The target is translation initiation factor IF-1 from a Parcubacteria group bacterium, a small protein that helps the ribosome begin protein synthesis.

Target sequence: MKLDQKKTGTGVVLEALPGATFRVKLQDDAEILGYLAGKMRLHHIRVLPGDRVTVELSPDGRRGRITRRL

The site spans a strand surface bearing Tyr35, Arg63 and Arg65, a short helix containing Gly38, Lys39, Arg41 and Leu42, and a loop from Ser58 to Asp60. A minibinder of 93 residues meets it mainly through helices 1 and 4 and an early loop.

Starting design: QYYDFYFYDPLIWDMFARLNFAIGEGSVSNEDIYRLARYYYDRLRRRYERRGDRRAREFLDKLRRVIDLARRGLRRELVRAYLLFEEEYFEYQ

Backbone model:
């Protein structure tokens, strides 16, 4: 039996929302809400609609951490 | 329901989403951040403090430091401590 693994994906930012939250469309067309991971905020990295991003997904698929701007 | 510190605890994910919002909003006071972090600390402590798990104990200690910085009104130190705390948890995952 495989252990569950950390899920990551690539997506495109669709919309910036209040509180540094973003709507992101993943490659499988799923739309999720993500927030900027601590390392991005520590380095003052910003994302805009249209940017491609890497997202770490919660196992239930409801939330995401944006970890890199591509 | 069983919760796994290392795999998935929805309470931990909820805490980080809400604290990330609060830290990023200039209108959210240090007192509001304190109360929010304390809410999660009290609940996460109940889940994990008696398990003898060093990682969970260190996690709770770092959350307590965030709470202390918020209570003391030290906003710059609070923000930096929080962001490093969030990153360290997910780096281990």
């Amino acid at each position: 039996m495989k252990l569950d693994q950390k899920k990551t994906g690539t997506g495109v930012v669709l919309e910036a929302l209040p509180g540094a939250t973003f709507r992101v469309k993943l490659q499988d067309d799923a739309e999720i809400l993500g927030y900027l991971a601590g390392k991005m905020r520590l380095h003052h990295i910003r994302v805009l609609p249209g940017d491609r991003v890497t997202v770490e997904l919660s196992p239930d698929g409801r939330r995401g951490r944006i970890t890199r701007r591509l | 329901q069983y919760y796994d510190f290392y795999f998935y605890d929805p309470l931990i994910w909820d805490m980080f989403a809400r604290l990330n919002f609060a830290i990023g909003e200039g209108s959210v006071s240090n007192e509001d951040i304190y109360r929010l972090a304390r809410y999660y600390y009290d609940r996460l402590r109940r889940r994990y403090e008696r398990r003898g798990d060093r990682r969970a104990r260190e996690f709770l200690d770092k959350l307590r430091r965030v709470i202390d910085l918020a209570r003391r009104g030290l906003r710059r130190e609070l923000v930096r401590a929080y962001l490093l705390f969030e990153e360290e948890y997910f780096e281990y995952q």

All structures and binding outcomes here come from computation, not experiment. Substitutions are always in the binder, and residues with three-letter names are the target's unless marked otherwise.

## Variant 1: positions 8 and 92

Two loop residues change: tyrosine 8 to asparagine and tyrosine 92 to arginine. The first lies along Ser58, Pro59 and Asp60, hydrogen-bonding to Asp60, while the second has no stable target contact. Predicted affinity climbs, and this becomes the working design. The asparagine still meets Pro59 and Asp60, the arginine stays free, and binder Phe16 reaches Tyr35. Neither substitution can be credited alone.

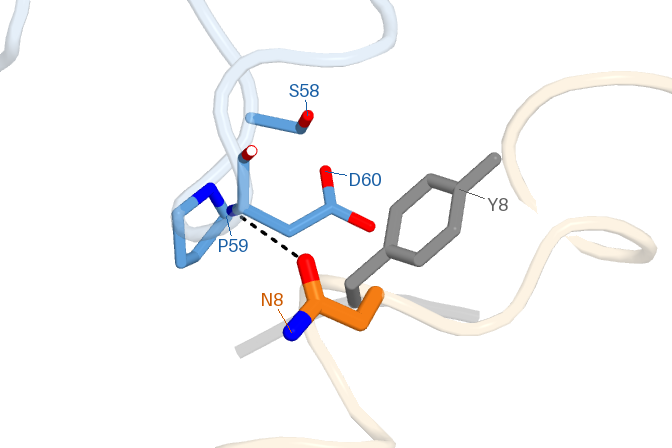
Tyrosine 8 to asparagine beside Ser58, Pro59 and Asp60, with the old binder overlaid on the new pose (old side chain gray, new orange, target blue). Throughout, dashed lines are the polar contacts of just the one model drawn; some don't hold up in repeat predictions, and the text doesn't count them.

## Variant 2: positions 8 and 24

The substitutions are asparagine 8 to methionine, beside Pro59 and Asp60, and glycine 24 to lysine, where helix 1 grazes Arg41, Leu42 and His44. Against the working design, they are predicted to leave a far poorer binder. The pose shifts, the methionine loses Asp60, and the lysine meets Gly19, Ala20 and Arg41. Repulsion between the lysine and Arg41 may contribute.

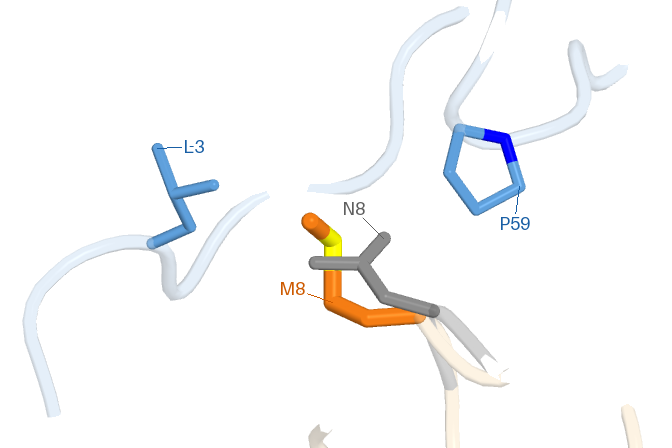
Asparagine 8 to methionine near Leu3 and Pro59, with the old binder overlaid on the new pose.

## Variant 3: position 20

Asparagine 20 to serine alters a helix 1 residue that touches Tyr35 and Gly38 and hydrogen-bonds to the Leu36 backbone. The prediction classes it as affinity-enhancing, and it is carried forward. Serine keeps Tyr35 and bonds to the Gly38 backbone instead, while binder Ile23 gains Leu42 and binder Glu86 bonds to Tyr35. The smaller side chain probably lets both helices settle against the target.

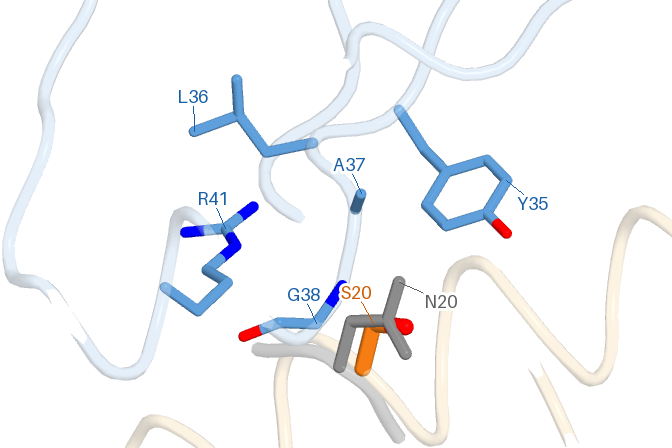
Asparagine 20 to serine, with Tyr35 through Gly38 and Arg41.

## Variant 4: positions 8 and 20

This variant combines asparagine 8 to glutamine with serine 20 to aspartate. In the working design these residues hydrogen-bond to the backbones of Asp60 and Gly38, respectively. Modelled affinity falls sharply. In a shifted pose, the glutamine moves to Gln5 and the aspartate forms a salt bridge with Arg41. That charge pair apparently cannot offset the loss of both backbone bonds and of the bridge from binder Glu87 to Arg65.

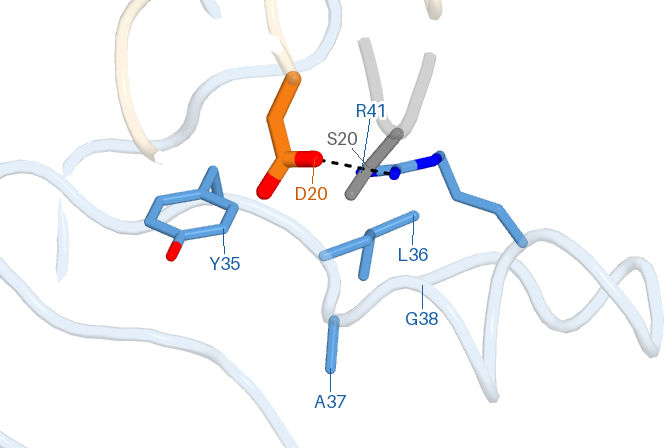
Serine 20 to aspartate, with Tyr35 through Gly38 and Arg41.

## Variant 5: position 8

Asparagine 8 to arginine replaces the residue that rests on Pro59 and bonds to the Asp60 backbone. The result is predicted to be a poorer binder than the working design. Arginine only brushes Pro59 and forms no salt bridge with Asp60. A short polar side chain seems to fit this loop better than a long, flexible one.

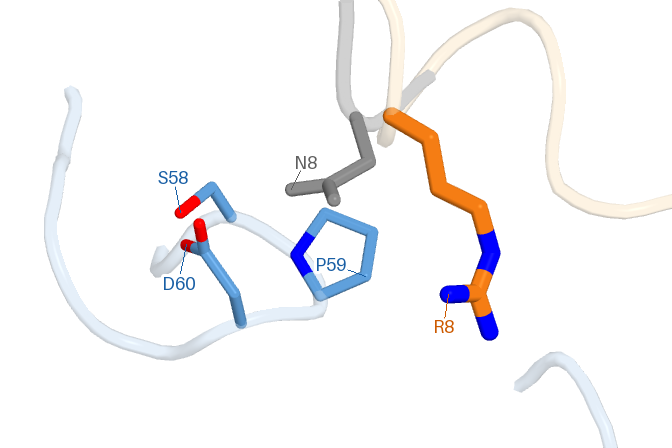
Arginine in place of asparagine 8, near Ser58, Pro59 and Asp60.

## Variant 6: position 86

Glutamate 86 to arginine reverses a charge on helix 4. The glutamate hydrogen-bonds to Tyr35 and the Gly38 backbone and forms a salt bridge with Arg65. The substitution is computed to be strongly affinity-reducing, and no reliable pose emerges. Arginine would probably repel Arg65, and it cannot accept hydrogen bonds as a carboxylate does.

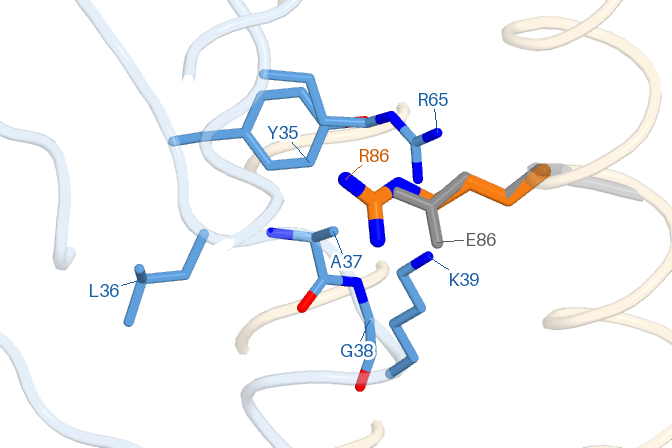
Glutamate 86 to arginine, overlaid on the earlier pose near Tyr35, Gly38 and Arg65.

## Variant 7: positions 21 and 83

Phenylalanine 21 to methionine changes a contact with Ala20 and Arg41, and leucine 83 to alanine shortens a side chain lying on Gly38, Lys39 and Leu42. Expected affinity drops steeply. The binder shifts, with the methionine on Thr21 and the alanine no longer reaching Lys39. Both substitutions reduce hydrophobic bulk near the target helix, and either could be responsible.

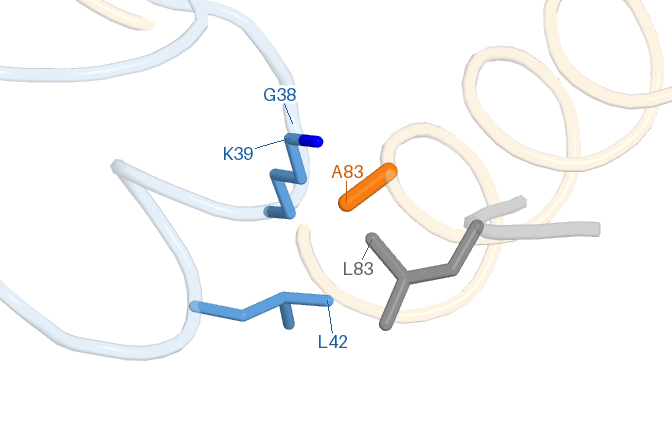
Leucine 83 to alanine beside Gly38, Lys39 and Leu42.

## Variant 8: positions 17 and 86

Alanine 17 to glycine removes a methyl group resting on Tyr35, and glutamate 86 to glutamine neutralizes the partner of Arg65. The pair is predicted to make a much weaker binder, with no dependable pose. Glutamine can hydrogen-bond but cannot form a salt bridge, and glycine tends to loosen helices, so both may contribute.

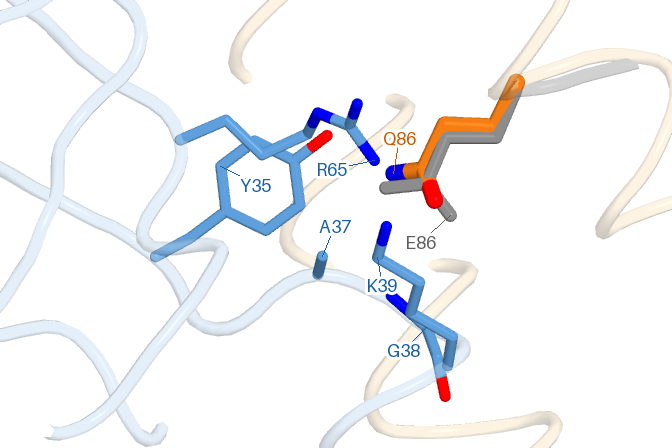
Glutamate 86 to glutamine, overlaid on the earlier pose near Tyr35, Gly38 and Arg65.

## Variant 9: position 21

Phenylalanine 21 to isoleucine replaces the helix 1 ring that lies against Ala20 and Arg41. The model classes this as strongly affinity-reducing. Like methionine before it, isoleucine ends up on Thr21 in a shifted pose, and binder Trp13 leaves Tyr35 and Arg63. A flat aromatic ring against Arg41 may help hold the helix in register.

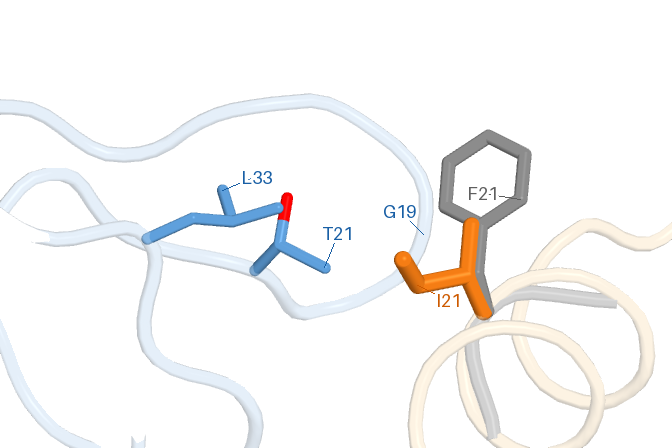
Phenylalanine 21 to isoleucine near Gly19, Thr21 and Leu33, with the old binder overlaid on the new pose.

## Variant 10: position 86

Glutamate 86 to alanine removes the carboxylate linking Tyr35, Gly38 and Arg65. Computed affinity plunges, and the binder cannot be placed with confidence. Because alanine adds neither bulk nor positive charge, losing the glutamate's interactions appears sufficient to undo the interface.

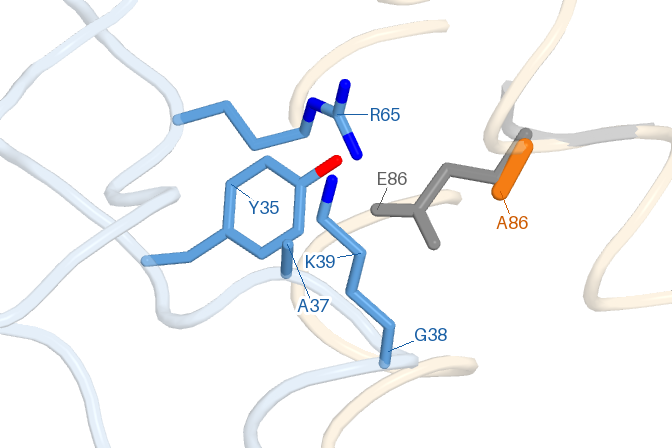
Glutamate 86 to alanine, overlaid on the earlier pose near Tyr35, Gly38 and Arg65.

## Variant 11: positions 86 and 90

Glutamate 86 to phenylalanine accompanies phenylalanine 90 to tyrosine, both at helix 4 positions touching Tyr35 and Arg65. Relative to the working design, the prediction is a far poorer binder, again without a trustworthy pose. The missing carboxylate could explain this, leaving the tyrosine's effect unknown.

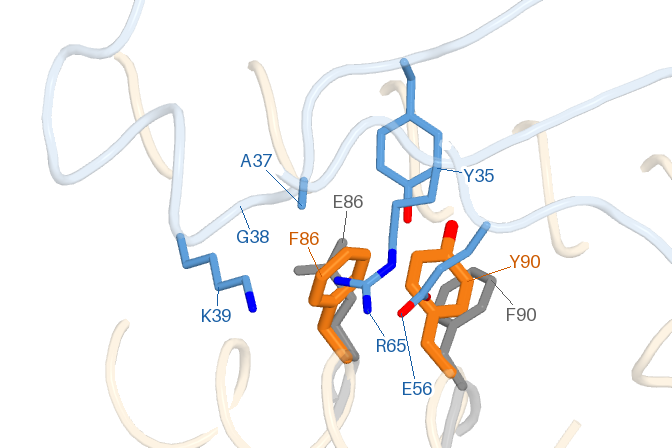
Glutamate 86 to phenylalanine and phenylalanine 90 to tyrosine, overlaid on the earlier pose near Tyr35, Glu56 and Arg65.

## Variant 12: position 13

Tryptophan 13 to phenylalanine shrinks a helix 1 ring that covers Leu33, Gly34, Tyr35 and Arg63. It is predicted to be affinity-enhancing and enters the working design. Phenylalanine keeps those contacts and adds Thr21, suggesting that a smaller, wholly nonpolar ring sits more snugly on the strands.

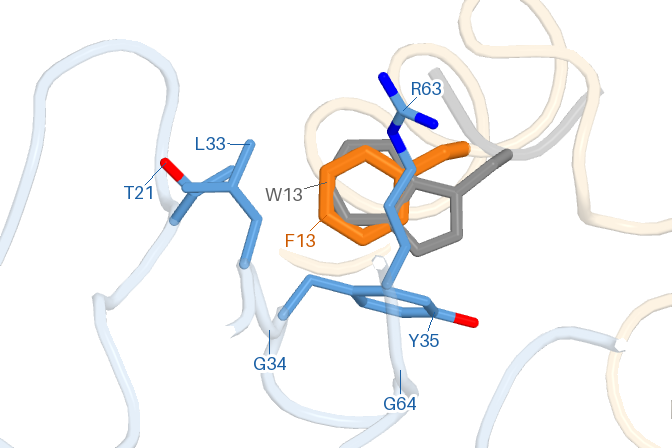
Tryptophan 13 to phenylalanine among Thr21, Leu33, Gly34, Tyr35 and Arg63.

## Variant 13: position 13

Phenylalanine 13 to histidine puts a polar ring on the patch formed by Thr21, Leu33 through Tyr35, and Arg63. Predicted affinity falls a long way. The pose shifts, taking the histidine to Ser58 and Pro59 and breaking the bond from binder Ser20 to Gly38. Histidine is probably too polar to anchor on this patch.

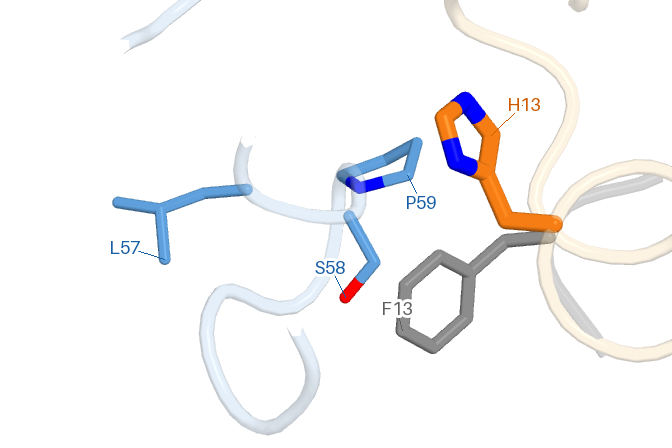
Phenylalanine 13 to histidine near Leu57, Ser58 and Pro59, with the old binder overlaid on the new pose.

## Variant 14: positions 17 and 87

Alanine 17 to aspartate introduces a charge against Tyr35, while glutamate 87 to tyrosine replaces a salt-bridge partner of Arg65. Together they are expected to leave a much poorer binder. The pose is different, with the aspartate only skimming Tyr35, Ser58 and Arg63 and the tyrosine on Lys39 and Leu42. Either the cost of burying a charge or the lost bridge could be the cause.

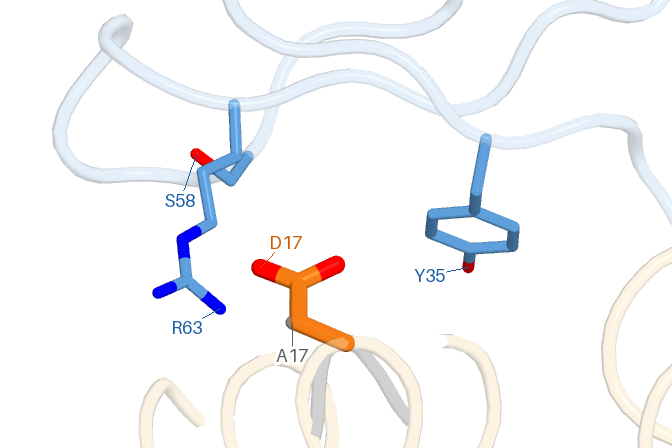
Alanine 17 to aspartate near Tyr35, Ser58 and Arg63, with the old binder overlaid on the new pose.

## Variant 15: positions 10 and 86

Proline 10 to threonine, at a glancing contact with Arg63, is paired with glutamate 86 to alanine, at the link to Tyr35, Ala37, Gly38 and Arg65. The combination is modelled as strongly affinity-reducing and yields no credible pose. The alanine alone had this effect earlier, so little can be inferred about the threonine.

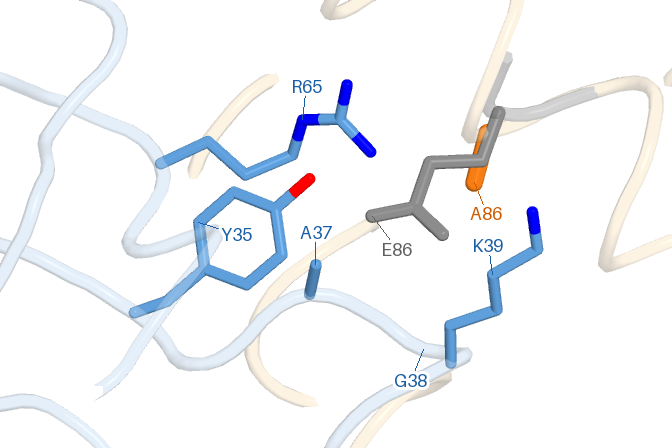
Glutamate 86 to alanine, overlaid on the earlier pose near Tyr35, Ala37, Gly38 and Arg65.

## Variant 16: positions 88 and 90

Helix 4 receives glutamate 88 to phenylalanine, at a position without lasting target contact, and phenylalanine 90 to tryptophan, against Tyr35 and Arg65. Computed affinity rises, and both are retained. Tryptophan hydrogen-bonds to Tyr35 and extends to Glu56, Leu57 and Gly64, while binder Phe7 and Arg92 gain Pro59. Position 88 stays off the target, so the larger ring at 90 is a plausible but unisolated cause.

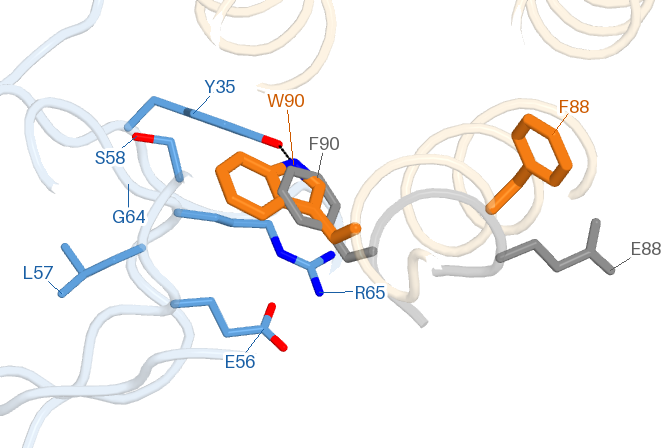
Phenylalanine 90 to tryptophan and glutamate 88 to phenylalanine, with Tyr35, Glu56, Leu57, Gly64 and Arg65.

## Variant 17: position 20

Serine 20 to methionine replaces the hydroxyl group that sits by Tyr35 and bonds to the Gly38 backbone. This is predicted to give a weaker binder than the working design. Methionine touches Gly38 and Arg41 but gives up Tyr35 and the hydrogen bond, and binder Ile23 leaves Leu42. The position again appears to suit a small polar residue.

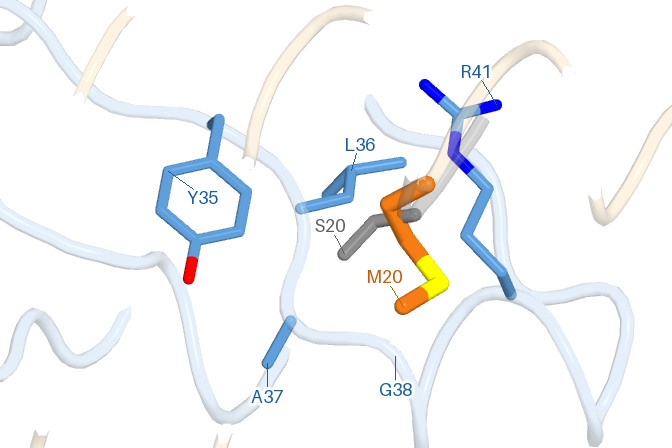
Serine 20 to methionine, with Tyr35 through Gly38 and Arg41.

## Variant 18: positions 13 and 82

Phenylalanine 13 to tyrosine adds a hydroxyl at the patch around Leu33 and Tyr35, and tyrosine 82 to glutamine changes a residue that grazes Gly38. The prediction classes the pair as strongly affinity-reducing. The new tyrosine hydrogen-bonds to the backbones of Leu33, Gly34, Tyr35 and Gly64 but loses Thr21, and the glutamine has no stable contact. Contacts alone do not explain so large a decline, though burying the hydroxyl may be costly.

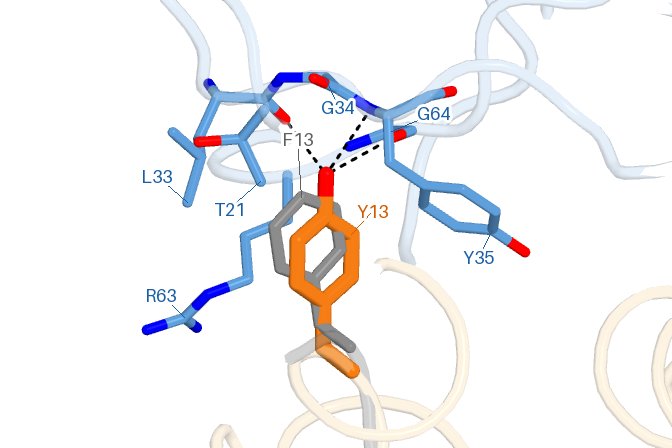
Phenylalanine 13 to tyrosine among Thr21, Leu33 through Tyr35, Arg63 and Gly64.

## Variant 19: position 92

Arginine 92 to lysine exchanges basic residues at a loop position touching Pro59. Predicted affinity is essentially preserved, and the working design keeps arginine. Lysine makes no persistent target contact, suggesting that this contact with Pro59 matters little.

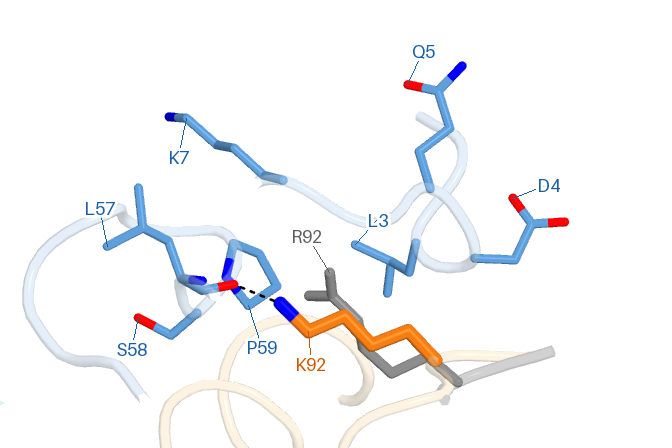
Arginine 92 to lysine near Leu3, Asp4, Gln5, Lys7 and Leu57 through Pro59.

## The final design

The best design overall is variant 16, which carries binder Asn8, Phe13, Ser20, Phe88, Trp90 and Arg92. Its interface is modelled with confidence, and it is predicted to bind far better than the starting design.

Final sequence: QYYDFYFNDPLIFDMFARLSFAIGEGSVSNEDIYRLARYYYDRLRRRYERRGDRRAREFLDKLRRVIDLARRGLRRELVRAYLLFEEFYWERQ

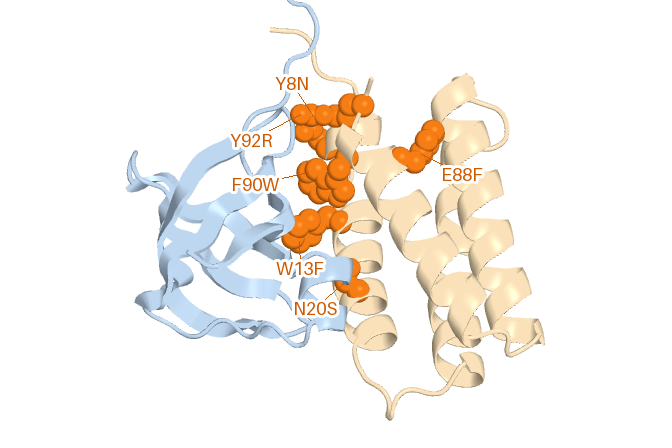
The final complex, with the target pale blue, the binder pale orange and side chains that differ from the start as orange spheres.

## What the target asks of a binder

The predictions favor a binder that surrounds Tyr35 and pairs acidic residues with Arg65. Binder Glu86 is the clearest requirement, joining Tyr35, the Gly38 backbone and Arg65; every variant lacking it loses a reliable pose. On helix 1, the predictions favor phenylalanine at 13 on the strands, a small hydrogen-bonding serine at 20 by Gly38, and phenylalanine at 21 against Arg41. A short polar asparagine suits position 8, beside Asp60.

Tryptophan at 90, alanine at 17, leucine at 83 and glutamate at 87 also belong to the favored interface, although they were changed only in combinations. Position 92 accepts either arginine or lysine.

The predictions argue against removing the acid at 86, long side chains at 8 or 20, and nonaromatic replacements at 21. They also disfavor polar rings at 13 and, less certainly, a positive charge at 24 beside Arg41. New salt bridges or hydrogen bonds do not by themselves improve predicted binding, particularly when the binder shifts from its pose around Tyr35.